Q: The binder covers a mostly helical patch on a DUF86 domain-containing protein from Candidatus Beckwithbacteria.

Target: MALDRDQINQKLAQLEDYLKQLAQLKSEPKSSFTESSLVELAAERGIYKACQQTIDIAQSLNAELGFGPPRFYRDLFTQLGKKGVISKKLQLKLEKMAGLRNKLAHEYAKVNPEEIYQIITQDYQDLIDFSRTVARYLKTLPKQAADIVNRNQHH

Starting binder, a 77-residue minibinder: MKKAEDMSKEELADAYADLIFEAVSSGNPEKKARKPDYKERYDKVAKELVKKFDSKEGSPKALVKLVRAELRELAKE

In silico complex, binder last:
């Protein structure tokens, strides 16, 4: 099955939407992340959605690069770093993020409010950096025949 | 866009968590900045949550507790 660049761009657009929503949670006071079950659920879910979308994009990129599916989500980012799609520094941060996504999916009660607050206020920037890096990477790829045909239909 | 009545307990918990994320992340305490169909989507999911979890309460606080508990139970698999 051939990888579709338009699909990756659609996934990037969705990730950007999640990140815009997460940025809104920065306006919440720190105490809301321990004292408001609504804010807690919103933050946990928003982080999970953004992390999962990041993983889905990484899966699509690894498939385009010819890698088989890895055993662990963190390996997706290891492979992207090895191919130079993302920096080593960003690779290591995203490998940590894959661990957080697993905690939110499998060890929900062990995610503490301070960790959530730090992600909302600081660490989500790594997901923004990933989104921007992937967008630039896609622009460096050779044009596909479908892209040329669509452009020429404007007359 | 699966209908709420066709969703499993897991799917309802996910959908409700998504709705809470949408509501809280709109950045407006009046909540009028949400998409126009938000109330309809919320009411359908909340109704099915109450029904499938046999809850005696339908308040957002009660439903958040149910959803967080369901998500934790699935994680313990």
């Amino acid at each position: 099955m051939a990888l579709d660049r338009d699909q990756i761009n659609q996934k990037l657009a969705q990730l950007e939407d999640y990140l815009k929503q997460l940025a809104q949670l920065k306006s919440e006071p720190k105490s809301s992340f321990t004292e408001s079950s609504l804010v807690e659920l919103a933050a946990e879910r928003g982080i999970y959605k953004a992390c999962q979308q990041t993983i889905d994009i990484a899966q699509s990129l690894n498939a385009e690069l010819g890698f088989g599916p890895p055993r662990f989500y963190r390996d997706l980012f290891t492979q992207l770093g090895k191919k130079g799609v993302i920096s080593k520094k960003l690779q290591l941060k995203l490998e940590k993020m894959a661990g957080l996504r697993n905690k939110l999916a499998h060890e929900y009660a062990k995610v503490n409010p301070e960790e959530i607050y730090q992600i909302i206020t600081q660490d989500y920037q790594d997901l923004i950096d990933f989104s921007r890096t992937v967008a630039r990477y896609l622009k460096t790829l050779p044009k596909q025949a479908a892209d040329i045909v669509n452009r020429n239909q404007h007359h | 866009m699966k209908k709420a009545e066709d969703m499993s307990k897991e799917e309802l918990a996910d959908a409700y968590a998504d709705l809470i994320f949408e509501a809280v992340s709109s950045g407006n305490p009046e909540k009028k900045a949400r998409k126009p169909d938000y109330k309809e989507r919320y009411d359908k999911v909340a109704k099915e949550l109450v029904k499938k979890f046999d809850s005696k309460e339908g308040s957002p606080k009660a439903l958040v507790k149910l959803v967080r508990a369901e998500l934790r139970e699935l994680a313990k698999e």

What is that surface like?

A: Target Leu38, Leu41 and Ala42 form a nonpolar stretch, with charged Glu40, Glu44, Arg45 and Lys49 nearby and Tyr108 to one side. The binder meets it with helices 1 and 4. All structures and binding effects here are computed, not measured. Each edit changes the binder and is compared with the reference, the best design so far.

Q: Phe21 lies against target Gln21, Leu22, Ala42, Arg45 and Gly46, Val64 against Ser37, Leu38 and Leu41, and Arg72 against Tyr108 and Ala109. What happens with F21L, V64L and R72F?

A: Predicted binding gets much weaker. The new residues lose target Leu22, Arg45, Ser37 and Ala109, suggesting a looser fit, though no single edit can be blamed.

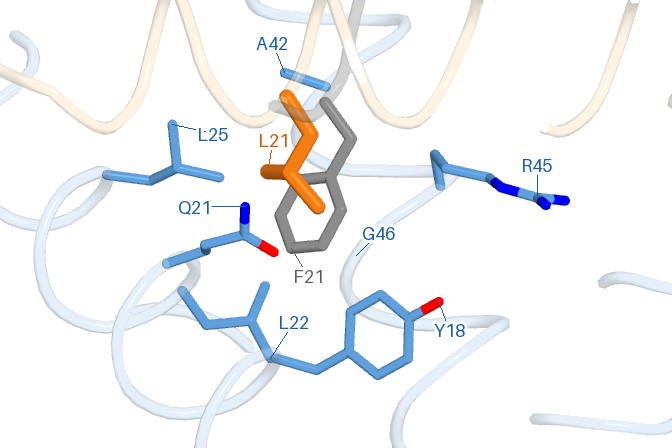
F21L near target Gln21, Leu22, Ala42 and Arg45, with the old side chain gray, the new one orange and target residues blue. Only one of the repeated predictions is pictured each time, with dashes for its possible hydrogen bonds; only those that persist from model to model count as bonds in the text.

Q: Val24 touches target Leu25, Leu38, Val39 and Ala42, while Lys76 grazes His106. Evaluate V24S and K76Q together with F21M.

A: Predicted affinity decreases sharply, and the binder cannot be placed reliably. Serine may suit those nonpolar neighbors poorly.

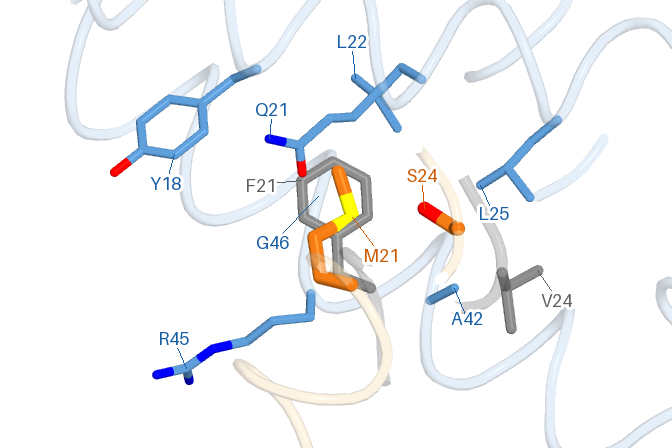
F21M and V24S near target Leu22, Leu25 and Ala42.

Q: In helix 4, Val67 touches target Leu41 and Leu71 brushes it. Arg68 forms salt bridges with target Glu40 and Glu44. Tell me what V67F, R68I and L71G do.

A: They greatly lower predicted affinity, leaving the binding geometry uncertain. Isoleucine cannot form salt bridges, and glycine may destabilize the helix.

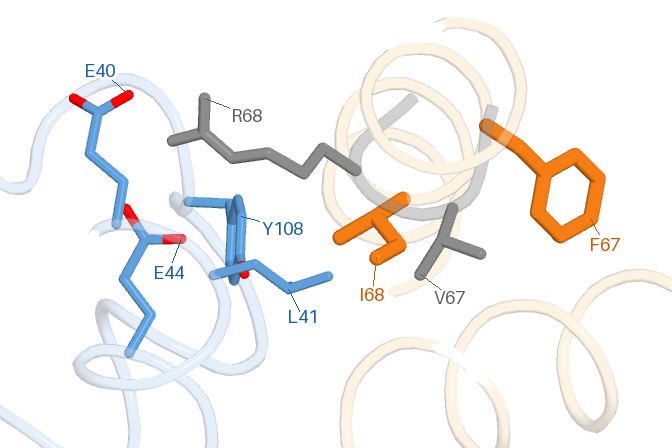
R68I and V67F, laid onto the earlier design's pose, near target Glu40, Leu41 and Glu44.

Q: Asp14 in helix 1 forms a salt bridge with target Arg45. Is D14Y likely to hurt the interaction?

A: No, it is predicted to help, and this design becomes the reference. Tyr14 rests against Arg45 without the bridge, while binder Leu71 and Ala75 gain target Tyr108. Binder Asp18 also pairs with Arg45, so the second acid may be dispensable.

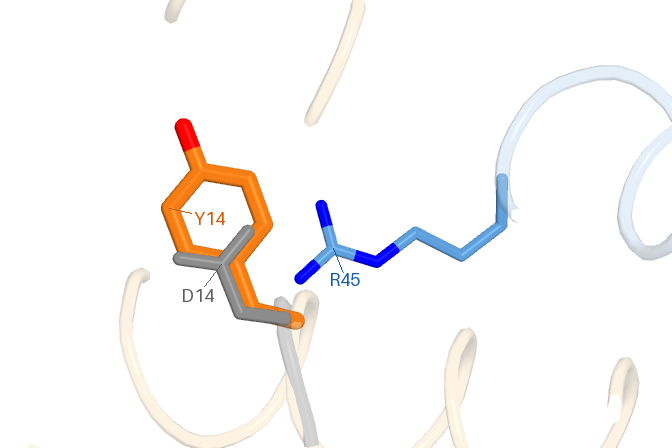
D14Y beside target Arg45.

Q: Besides its salt bridges, Arg68 now hydrogen-bonds to target Tyr108. Does R68V improve recognition?

A: No, predicted recognition worsens. Val68 touches only target Ser36. A new salt bridge from binder Arg72 to target Glu35 apparently cannot replace the lost network.

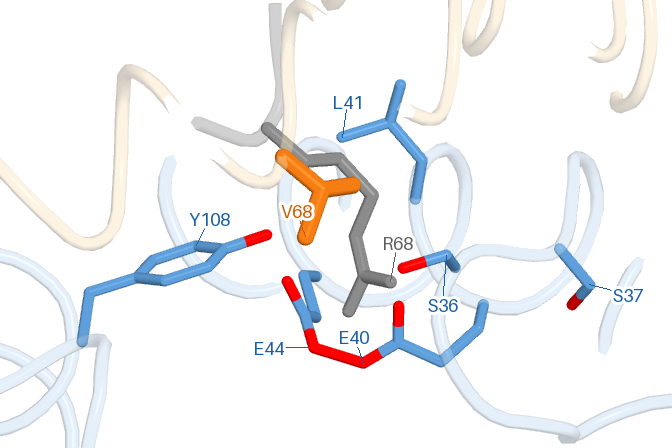
R68V near target Ser36, Glu40, Glu44 and Tyr108.

Q: What happens if Tyr14, resting on target Arg45, becomes serine through Y14S?

A: Predicted binding is roughly unchanged, and Tyr14 stays. Serine hardly reaches Arg45, so the earlier gain may owe more to removing aspartate than to adding a ring.

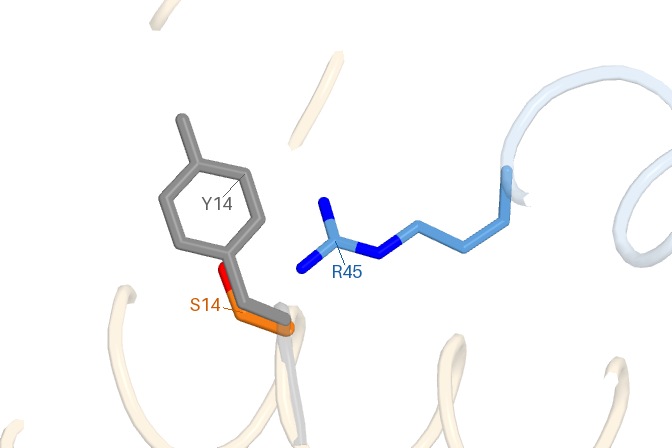
Y14S beside target Arg45.

Q: Phe21 now also reaches target Lys49, Val64 sits by Leu38 and Leu41, and Arg68 pairs with the glutamates. Evaluate F21S, V64S and R68W.

A: Predicted affinity falls steeply, with no dependable bound arrangement. Losing nonpolar bulk on both helices along with the salt bridges is a plausible cause.

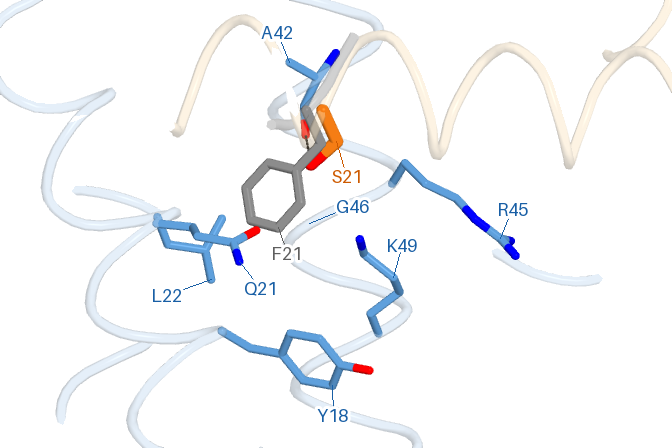
F21S near target Leu22, Ala42, Arg45 and Lys49.

Q: Tell me what F21L does alone, replacing the ring between target Leu22 and Arg45.

A: It leaves predicted affinity about the same, and Phe21 stays. Leucine gives up target Leu22, Arg45 and Lys49 but gains Leu25, perhaps compensating. The first design's drop therefore probably involves its other edits, although the reference differs.

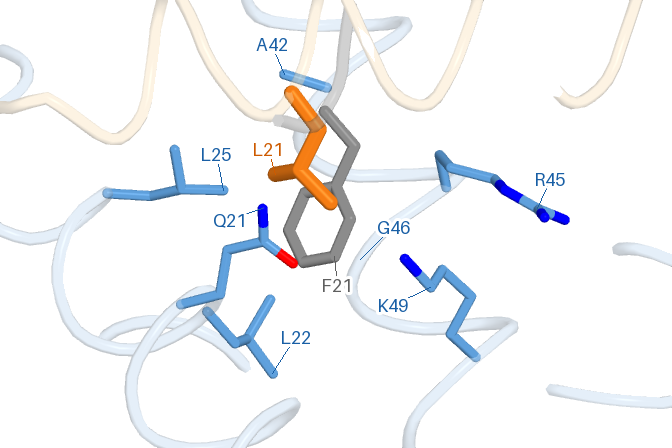
F21L near target Leu22, Leu25, Ala42 and Arg45.

Q: Tyr16 in helix 1 and loop residues Lys35 and Ser55 have no lasting target contact. Are Y16F, K35Q and S55A likely to hurt?

A: No, they should help, by prediction, and all enter the reference. Phe16 reaches target Leu41, while the loop residues still make no stable contact. Extra nonpolar packing could explain the gain, but Y16F is not isolated.

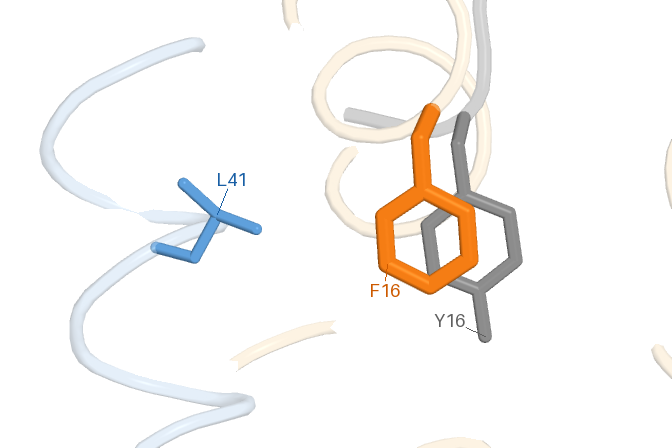
Y16F beside target Leu41.

Q: Leu71 touches target Tyr108, and Ala75 touches His106, Glu107 and Tyr108. Do L71V and A75L, with F21H replacing the ring by Ala42, improve recognition?

A: No, predicted recognition is far poorer. Val71 and Leu75 keep target Tyr108. His21 hydrogen-bonds to target Gln21 and the Ala42 backbone but loses Leu22 and Lys49. Polar bonds may be a poor trade for packing here, though the other edits could contribute.

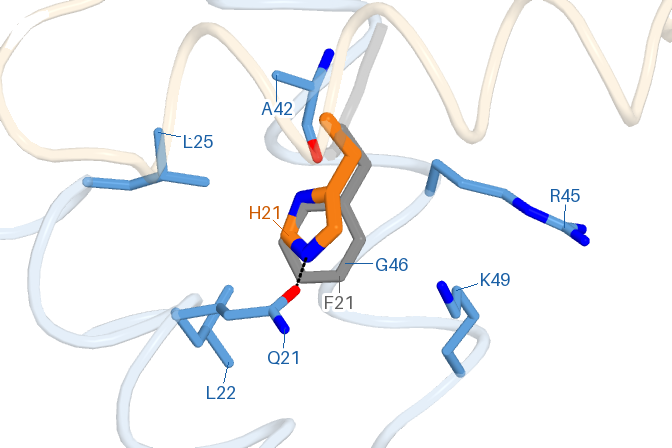
F21H near target Gln21, Leu22 and Ala42.

Q: Ile20 touches target Leu38, Leu41 and Ala42, while Tyr14 and Phe21 both touch Arg45. What happens with Y14W, I20V and F21N?

A: Predicted binding gets weaker. Trp14 and Val20 keep the same partners. Asn21 hydrogen-bonds to target Lys49 and the Ala42 backbone but loses Gln21, Leu22 and Gly46, and binder Arg68 loses target Glu40. Again, polar bonds may not repay lost packing.

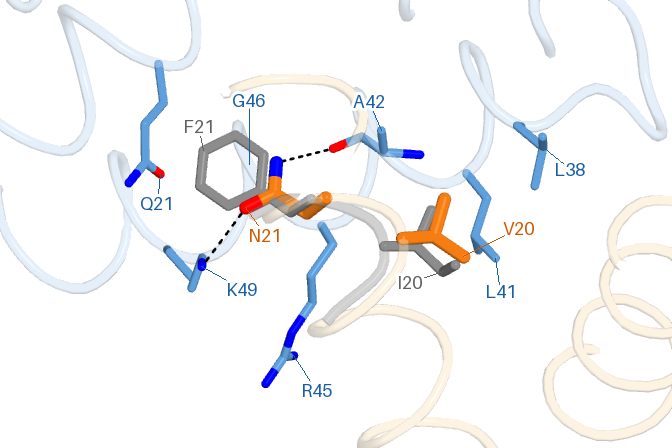
F21N and I20V near target Leu38, Ala42 and Lys49.

Q: Glu22 skims target Gln21, Arg72 touches Tyr108, and Ile20 covers the nonpolar stretch. Evaluate I20V, E22R and R72H.

A: Predicted affinity decreases. Val20 and Arg22 keep similar contacts, while His72 trades target Tyr108 for Ala109. Binder Val67 loses target Leu41 and Arg68 loses its hydrogen bond to Tyr108, hinting that helix 4 sits less well.

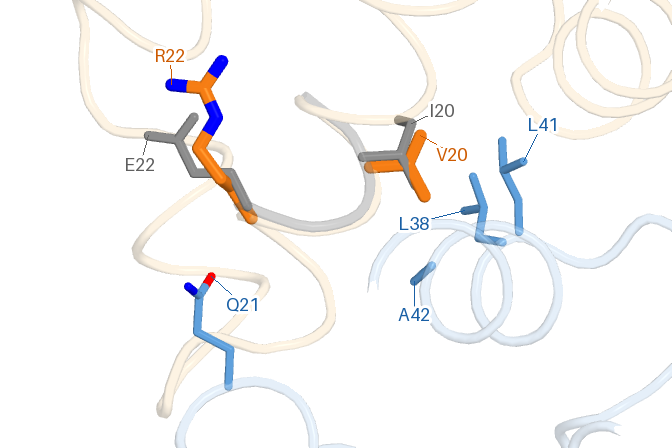
I20V and E22R near target Gln21, Leu38 and Leu41.

Q: Tell me what R72I does, given that Arg72 leans on target Tyr108.

A: It raises predicted affinity and joins the reference. Ile72 touches both Tyr108 and Ala109 of the target, whose ring and methyl group probably suit a compact nonpolar partner.

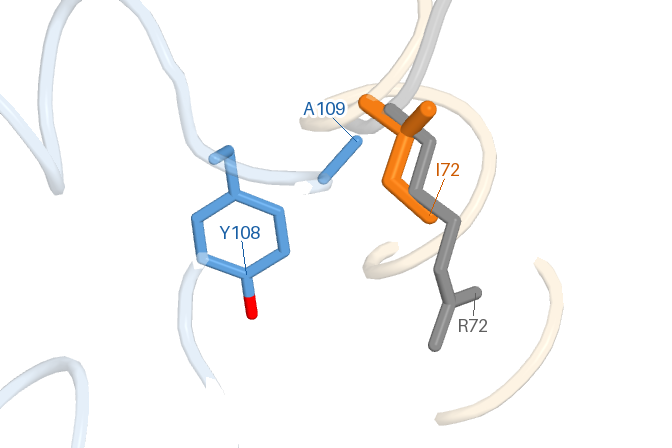
R72I beside target Tyr108 and Ala109.

Q: Glu22 only just reaches target Gln21. Is E22D likely to hurt?

A: No, the predicted interaction stays about the same, and Glu22 remains. Asp22 hydrogen-bonds to target Gln21, but binder Arg68 loses its bond to target Tyr108, possibly offsetting that.

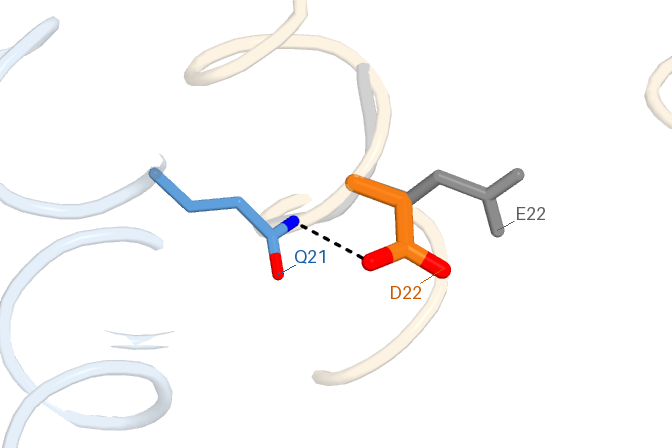
E22D beside target Gln21.

Q: Phe21 still spans target Leu22 to Lys49. Does F21M alone improve recognition?

A: No, predicted recognition worsens. Methionine loses target Arg45 and Lys49, and binder Ser25 loses its hydrogen bond to target Gln21. The tolerated leucine loses these too but gains target Leu25, so shape may matter as well as nonpolar character.

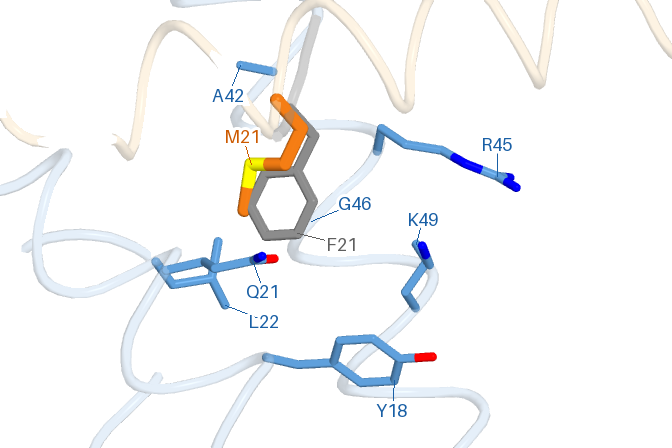
F21M near target Leu22, Ala42, Arg45 and Lys49.

Q: Gly27, in the loop after helix 1, brushes target Gln24. What happens with G27H?

A: Predicted binding gets much weaker. His27 finds no consistent partner, and binder Val64 and Arg68 lose contacts with target Ser36, as does Val67 with Leu41. Local contacts don't explain the drop; the loop may need glycine's backbone freedom.

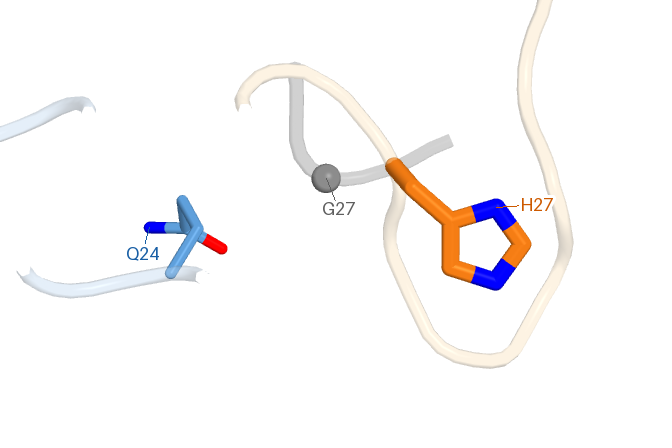
G27H near target Gln24.

Q: Ile20 and Phe21 meet at target Ala42, and Arg68 bonds to target Ser36, Glu40, Glu44 and Tyr108. Evaluate I20F, F21M and R68F.

A: Predicted affinity drops heavily, and no trustworthy complex emerges. F21M is already unfavorable alone, Phe68 cannot form salt bridges, and Phe20 may crowd the interface.

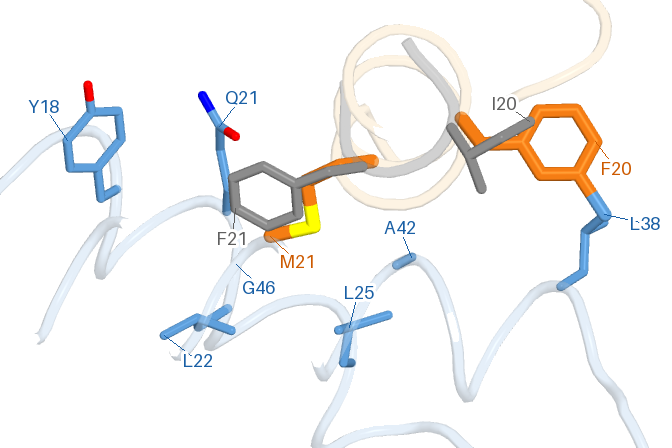
F21M and I20F near target Leu22, Leu38 and Ala42.

Q: Which design is best overall?

A: The one carrying D14Y, Y16F, K35Q, S55A and R72I. It is predicted to bind far better than the start, with a confidently modelled interface.

Final binder: MKKAEDMSKEELAYAFADLIFEAVSSGNPEKKARQPDYKERYDKVAKELVKKFDAKEGSPKALVKLVRAELIELAKE

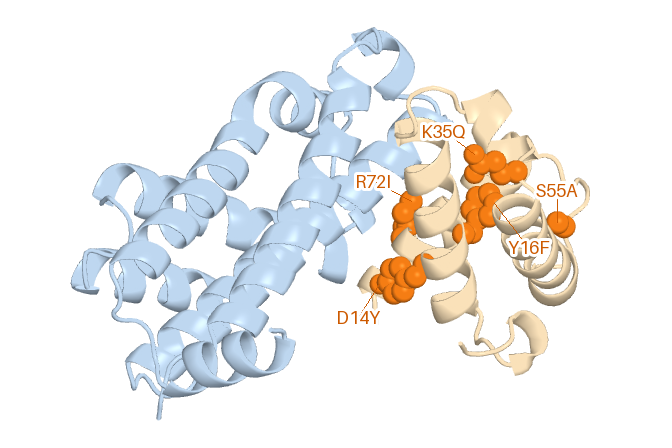
The final complex, with the target pale blue, the binder pale orange and side chains that differ from the start as orange spheres.

Q: What does this target want from a binder?

A: The predictions favor nonpolar cover over target Leu38, Leu41 and Ala42, supplied by binder Phe16, Ala17, Ile20, Val24, Val64 and Val67. Binder position 21 suits phenylalanine or leucine; methionine does worse, as do the multi-edit designs with polar residues there.

They also favor binder Arg68 facing target Glu40 and Glu44, and isoleucine at 72 against target Tyr108 and Ala109. Binder Asp18 pairs with target Arg45 and Lys49, though it is never varied, while position 14 appears to prefer neutral tyrosine or serine to aspartate. Avoid stripping nonpolar bulk from the center, giving up Arg68, or replacing Gly27 with a bulky residue such as histidine.